Side-chain replacements in a minibinder against an Actinomycetes NUDIX domain-containing protein

Target, a NUDIX domain-containing protein from Actinomycetes: MAMSTIAEFAGVEAPGYPTGRTVVAVVVEWREKIALLKRSQSLHHDRGRWHCVTGFVETDATPREQALRELFEETGLDRADVIDLRQGSQLVLNDDSGAPWVVHTFTAVTSRRRLTLDWEHESYRWTAPAKTPRFANRVSWLDPVLEATGHLAR

Starting minibinder: GYDISALEQAALEANPPSDLEYMAAKDLVSRARRLGRPTEAEVRAVAERVLEELAAGGVSPEEVDEVADTLDKIIERMKEVAEERRRQQQ

Backbone model:
Amino acid sequence: MAMSTIAEFAGVEAPGYPTGRTVVAVVVEWREKIALLKRSQSLHHDRGRWHCVTGFVETDATPREQALRELFEETGLDRADVIDLRQGSQLVLNDDSGAPWVVHTFTAVTSRRRLTLDWEHESYRWTAPAKTPRFANRVSWLDPVLEATGHLAR
Amino acid sequence: GYDISALEQAALEANPPSDLEYMAAKDLVSRARRLGRPTEAEVRAVAERVLEELAAGGVSPEEVDEVADTLDKIIERMKEVAEERRRQQQ
Repeated sequence: MAMSTIAEFAGVEAPGYPTGRTVVAVVVEWREKIALLKRSQSLHHDRGRWHCVTGFVETDATPREQALRELFEETGLDRADVIDLRQGSQLVLNDDSGAPWVVHTFTAVTSRRRLTLDWEHESYRWTAPAKTPRFANRVSWLDPVLEATGHLAR
Repeated sequence: GYDISALEQAALEANPPSDLEYMAAKDLVSRARRLGRPTEAEVRAVAERVLEELAAGGVSPEEVDEVADTLDKIIERMKEVAEERRRQQQ
């Protein structure tokens, strides 16, 4: 099957052998909907594109701890707001230079619908996962993340 | 110390050219925010930590140097933003 670049990196090791390009990607879920976050028009990197919560895994944190840290920073959701934090499949995705990134994926189920966005984001939308294709201006790696977290069928 | 919003503005303006440089700039802002109102020296110490972690994770010395240049430019711009804001209040 002609899969995305993810399949081409099947030999890259992850969890327990960090590559320096190791991140979390967190899909925020409220009831049956997910939050798509729109990157600020002031950013040049993926300007105005829809994505989810992301950040480097810092050496003093596990991927799960980092996911909670990024959630708070990017959406204002603190630990009390998170009903469940479910780990999805791990991904290896190439950046524009062809370098592989290890992506630890998560779904954060929140009790709170209202988000407080950080400097990187200008707006957000709650959508049923099946309606994600309607967000044509989304980052290329979003669909793999949604598949890895079980929000989209593979 | 500096209002973190000056660093945020500097990072937005820098427009790092690669995913690695962008994510490193984001990491700088994230770590500096946890300090409240950091001094320049504290922000630079955070930048050094970001670079150390990239190197420890196997990012090449050349790429680490490129990130270092980008973070330095962001910090210098933060200082300019803060000064511009101060002058506008006079």

All structures and effects on binding described here were computed, and none was measured.

Round 1. The starting design, the first template, received E63→L and was predicted to bind worse. In helix 4, E63 had formed a salt bridge with target R21, whereas leucine only grazed that arginine. Losing the charge pair was the likely cost, although binder R49 also lost its hydrogen bond to target T59.

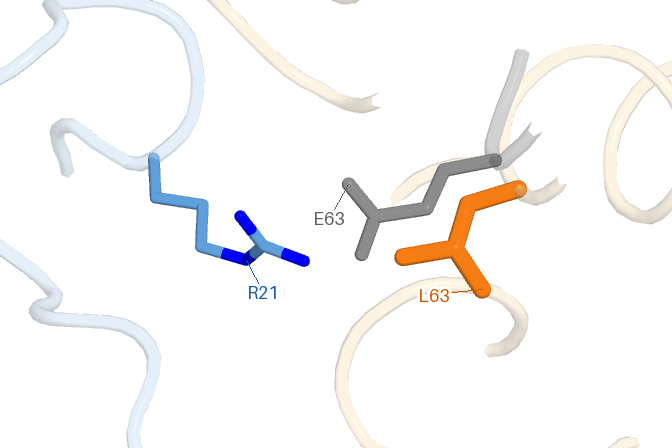
E63→L beside target R21, with the old side chain gray, the new one orange and target residues blue. Each close-up shows one of several predicted models, with close polar atoms joined by dashes; only those that persist from model to model count as bonds in the text.

Round 2. With V29→I/S30→R/D69→N, predicted affinity fell sharply. In helix 2, I29 still rested against target W119. R30 traded serine's hydrogen bond to target E73 for salt bridges with target E58 and E70, but lay near the like-charged target R69, and binder K26 lost its bridge to E70. Position 69 had no stable target contact either way. The arginine may have competed with K26, but no replacement was tested alone.

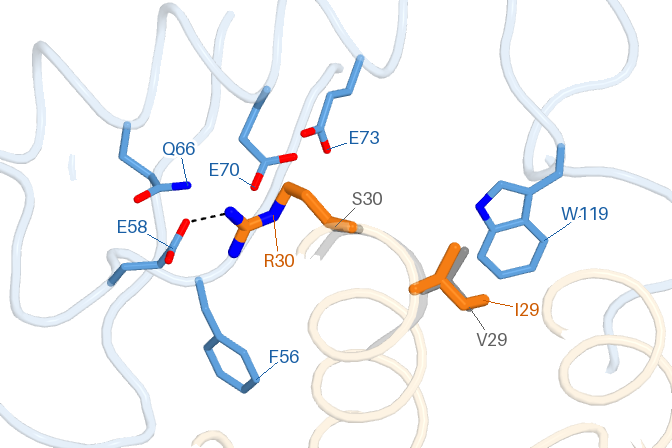
S30→R and V29→I with target E58, E70, E73 and W119.

Round 3. K26→D was expected to give a much weaker binder. From helix 2, K26 had formed salt bridges with target E70, E74 and E120 and a hydrogen bond to the backbone of target T54. The variant could not be placed reliably on the target, plausibly because a negative charge now faced this acidic cluster.

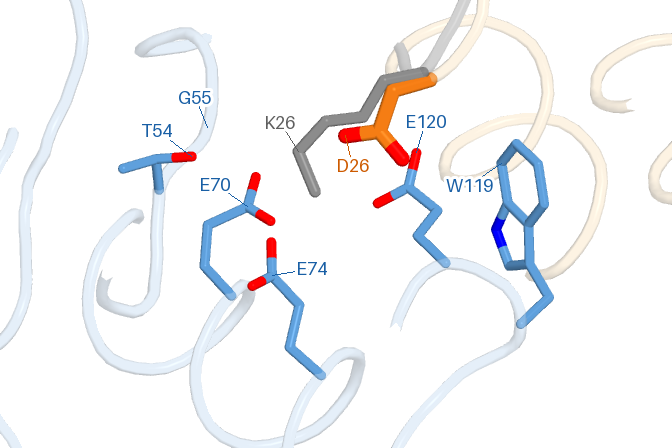
K26→D with target T54, E70, E74 and E120.

Round 4. After K26→H, the design was predicted to bind worse. Histidine hydrogen-bonded to target E70 and E120 and lay against E74, but the salt bridges and the bond to target T54 were gone. A shorter, mostly neutral side chain apparently substituted only partly for lysine.

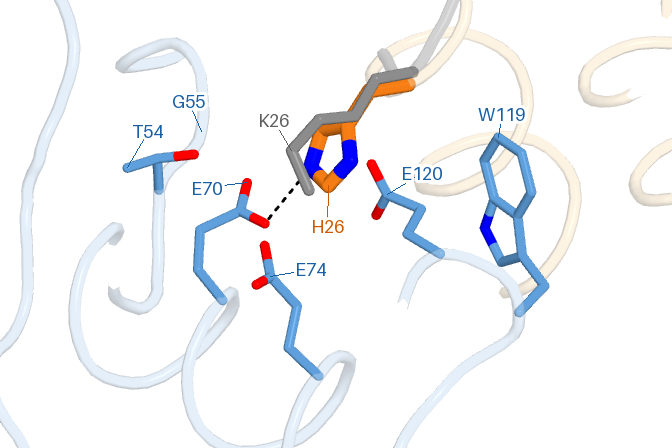
K26→H with target T54, E70, E74 and E120.

Round 5. Y22→M/A24→Y/R49→G was expected to hurt greatly, and no dependable complex emerged. Y22 in helix 2 had packed against target R39 and H45 and hydrogen-bonded to target E120 through a hydroxyl that methionine lacks. Tyrosine added bulk where A24 had just brushed target F56. Glycine removed the side chain that bonded to target T59 and may have loosened helix 3. These effects could not be separated.

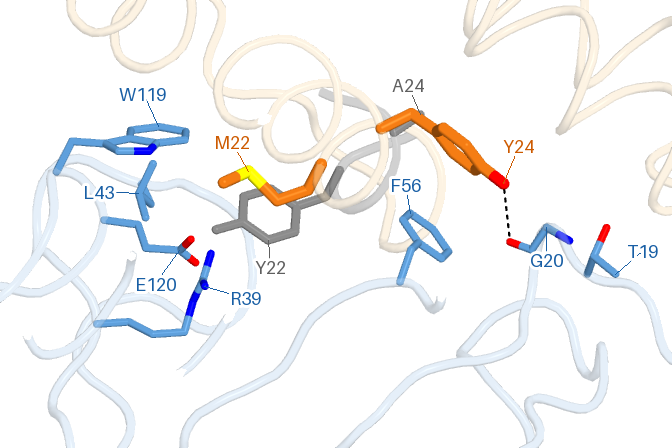
Y22→M and A24→Y with target R39, L43, F56 and E120.

Round 6. K26→E lowered predicted affinity steeply. Glutamate still lay against target E120, but lysine's salt bridges gave way to like-charge encounters with target E70, E73, E74, D118 and E120. Both acids had now fared worse than histidine here, which suggested that repulsion added to the cost of losing the positive charge.

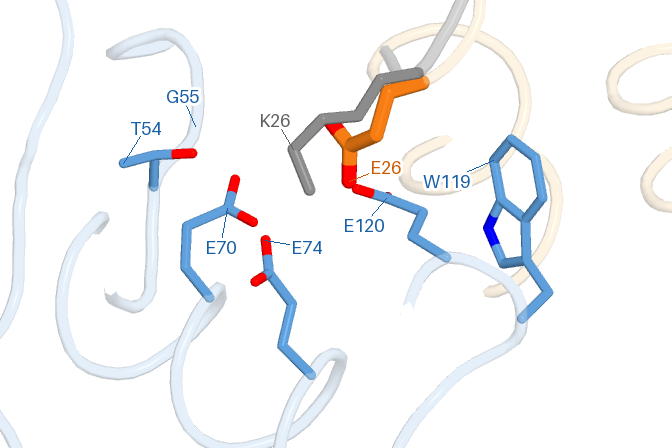
K26→E with target T54, E70, E74 and E120.

Round 7. The A47→R variant was predicted to bind better and became the template. Neither residue at this helix 3 position made a lasting contact with the target, so the contacts did not explain the gain.

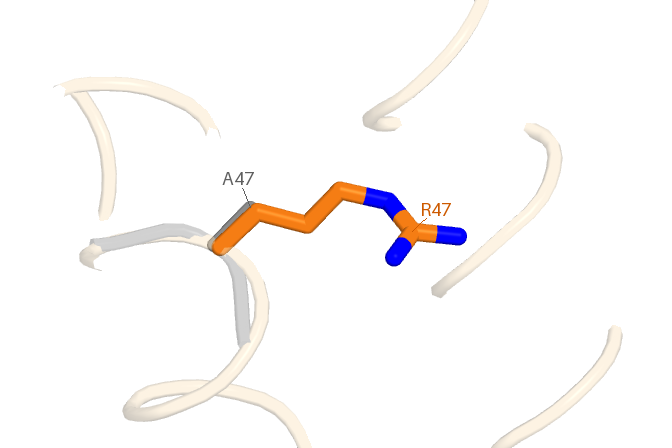
A47→R, with no target residue near enough to be drawn.

Round 8. R34→K was expected to make a far weaker binder. Like arginine, lysine at this helix 2 position formed a salt bridge with target E58 and sat near target R69, but binder R31 lost its own bridge to E58. Arginine's broader guanidinium group may have supported that network better, though the contacts hardly accounted for so large a drop.

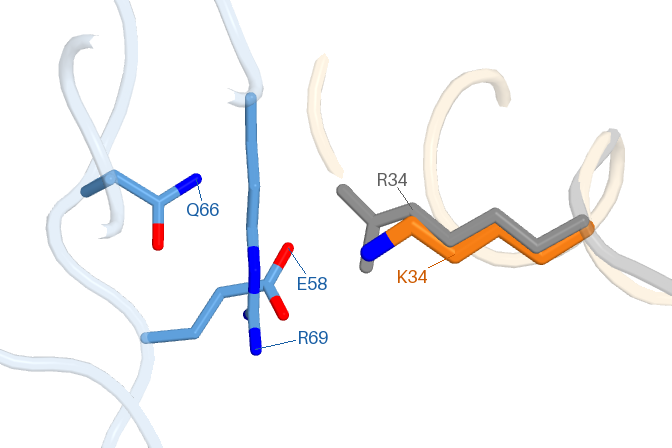
R34→K with target E58, Q66 and R69.

Round 9. With D27→S, predicted affinity rose, and the variant became the template. In helix 2, D27 had packed against target F56 while lying near the like-charged target E58. The small, neutral serine scarcely reached either, so relief of repulsion may have outweighed the lost packing. Binder E53 also gained contact with target T19, while binder V59 left target G20.

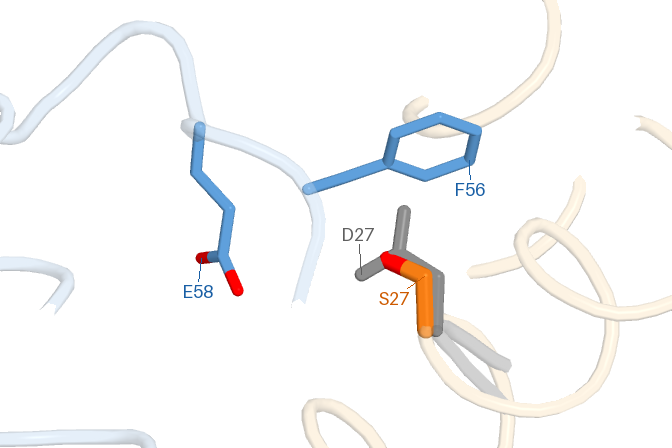
D27→S with target F56 and E58.

Round 10. R31→L was expected to hurt. From helix 2, arginine had lain along target E58 and formed a salt bridge with it, whereas leucine made only marginal contact. Binder E53 also lost contacts with target T19 and the backbone of T59. A hydrophobic side chain seemed poorly suited to this charged patch.

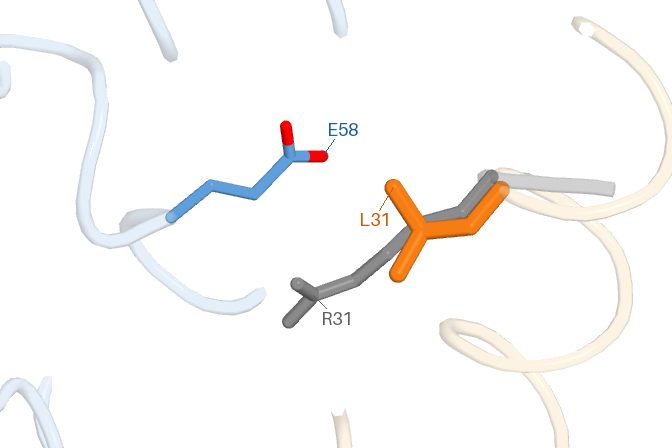
R31→L beside target E58.

Round 11. P16→Y/M23→F/S27→D was predicted to bind better and was carried forward as the template. In the loop before helix 2, Y16 packed against target H45, where proline had made no stable contact, and the backbone of binder E13 and A14 gained hydrogen bonds to target H44. F23 kept methionine's contacts with target G55, F56 and W101 and also reached target V23 and T54. D27 undid round 9, restoring both the F56 packing and the like charge near E58, and binder K26 lost its bridge to target E70. The added aromatic packing plausibly drove the gain, but neither ring was tested alone.

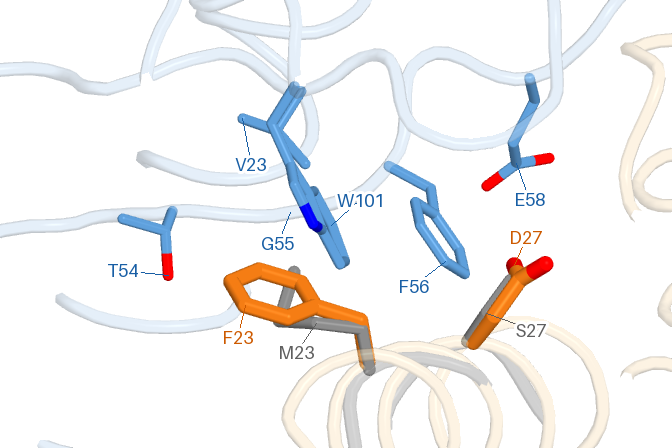
M23→F and S27→D with target V23, T54, G55, F56, E58 and W101.

Round 12. E53→K left predicted affinity about the same and was not kept. In helix 3, glutamate had hydrogen-bonded to target T59, including its backbone, while lysine simply packed against target F56 and T59. The new packing may have offset the lost bonds. Binder R31 also lost its bridge to target E58, so that loss alone was unlikely to explain round 8.

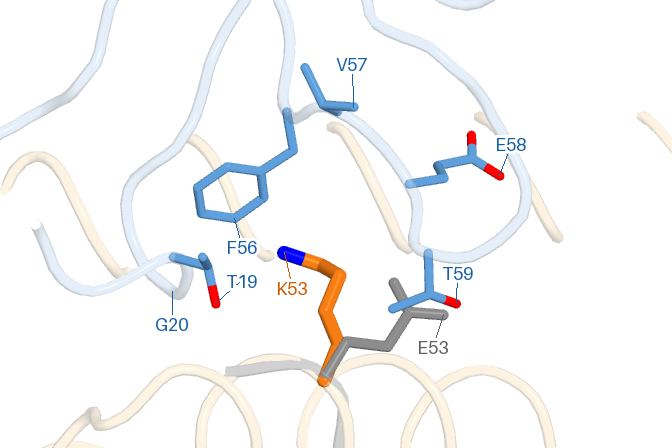
E53→K with target T19, F56, E58 and T59.

Round 13. The D19→V/F23→I/K26→N variant was predicted to bind far worse and yielded no trustworthy arrangement on the target. All three sites lay in helix 2. Valine could not supply D19's hydrogen bond to target H45, isoleucine lacked the ring that had met target F56 and W101, and asparagine had no charge for target E74 and E120. Earlier rounds made position 26 a suspect, but the blame could not be divided.

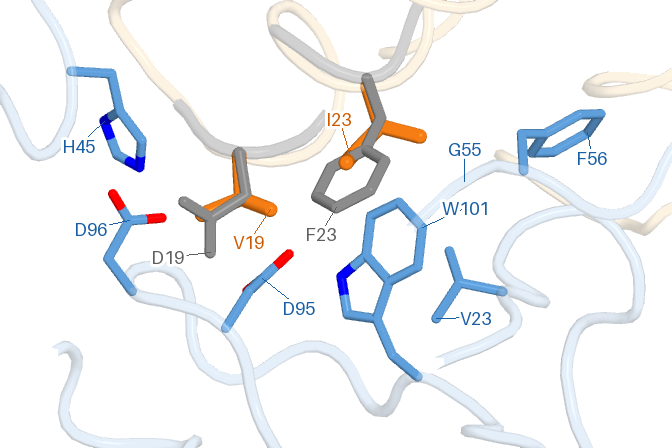
F23→I and D19→V with target V23, H45, F56, D95 and W101.

Round 14. K26→L was expected to yield a weaker binder. Leucine packed against target W119 and E120 but gave up the salt bridges to target E74 and E120 and the hydrogen bond to T54. As with histidine, the penalty was smaller than with the acids, consistent with lost attraction but no added repulsion.

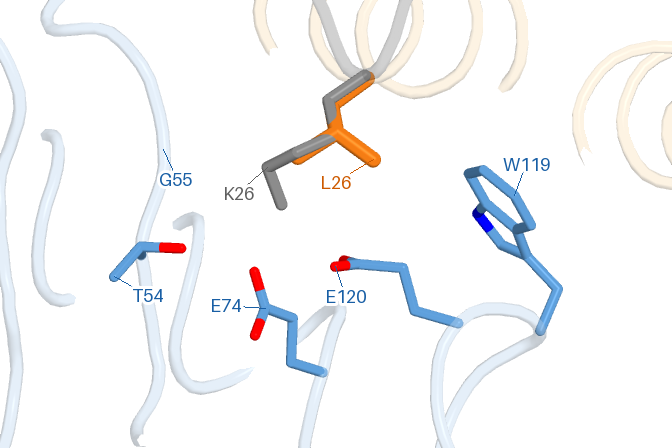
K26→L with target T54, E74, W119 and E120.

Round 15. E52→R was expected neither to help nor to hurt, and the template stood. This helix 3 position had no persistent target contact with either charge, which probably explained its tolerance.

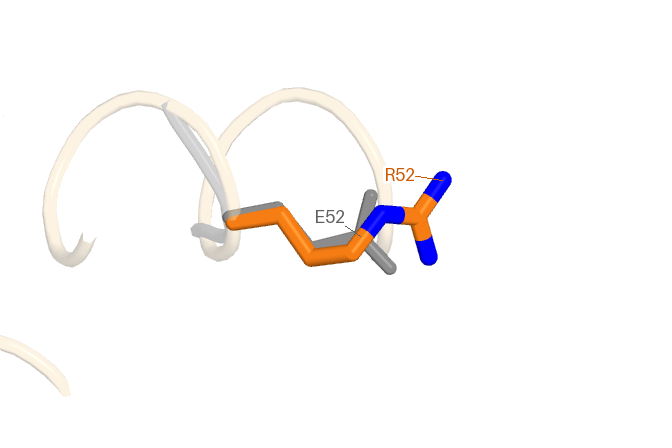
E52→R, with no target residue near enough to be drawn.

Round 16. With D19→N, predicted affinity was essentially unchanged, and the template was retained. Asparagine preserved the hydrogen bond to target H45 and the packing against W101 while removing the like charge near target D46 and D95. That repulsion therefore appeared to cost little.

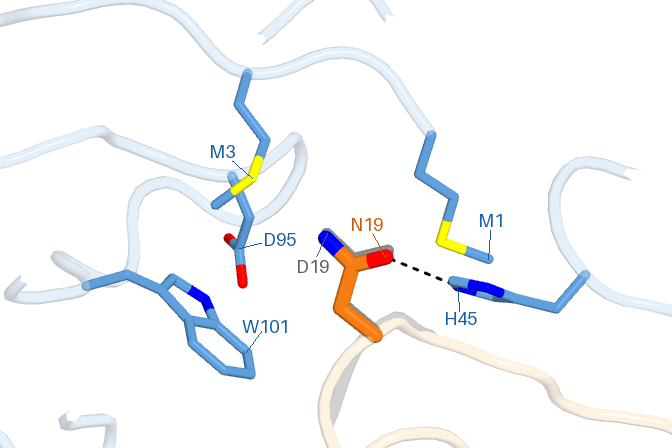
D19→N with target H45, D95 and W101.

The best design came from round 11. It carried P16→Y/M23→F/A47→R relative to the starting design and was predicted to bind far better.

Final minibinder: GYDISALEQAALEANYPSDLEYFAAKDLVSRARRLGRPTEAEVRAVRERVLEELAAGGVSPEEVDEVADTLDKIIERMKEVAEERRRQQQ

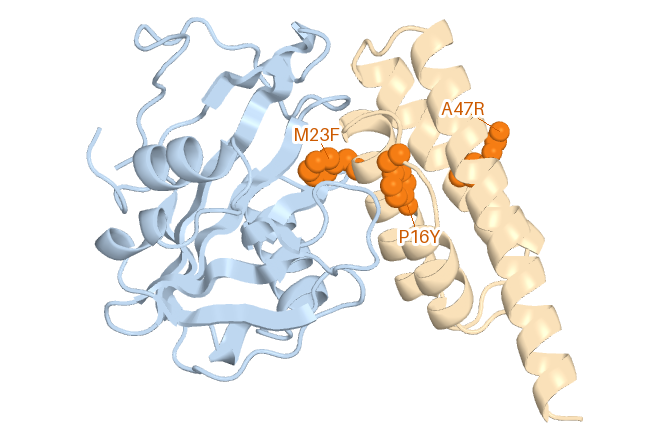
The final complex, with the target pale blue, the binder pale orange and side chains that differ from the start as orange spheres.

Overall, the predictions favored an interface centered on binder helix 2, with lysine at position 26 facing target E74 and E120. They favored arginines at binder positions 31 and 34 beside target E58, and glutamate at 63 opposite target R21. Aromatic residues at binder positions 16 and 23, against target H45 and the F56/W101 surface, were favored as part of a combined change. Binder Y22, which bonded to target E120, and S30, which bonded to E73, were replaced only in unfavorable combinations. Binder A11, L12 and V29 covered target W119, although their importance was not isolated.

Binder position 19 accepted aspartate or asparagine, and positions 52 and 53 tolerated charge reversal. Serine was preferred to aspartate at 27 when tested alone, but was never tried alongside Y16 and F23. Arginine at 47 was favored for no evident reason. The predictions argued against neutral and especially acidic residues at 26, leucine in place of the salt-bridging residues at 31 or 63, and even the conservative lysine at 34.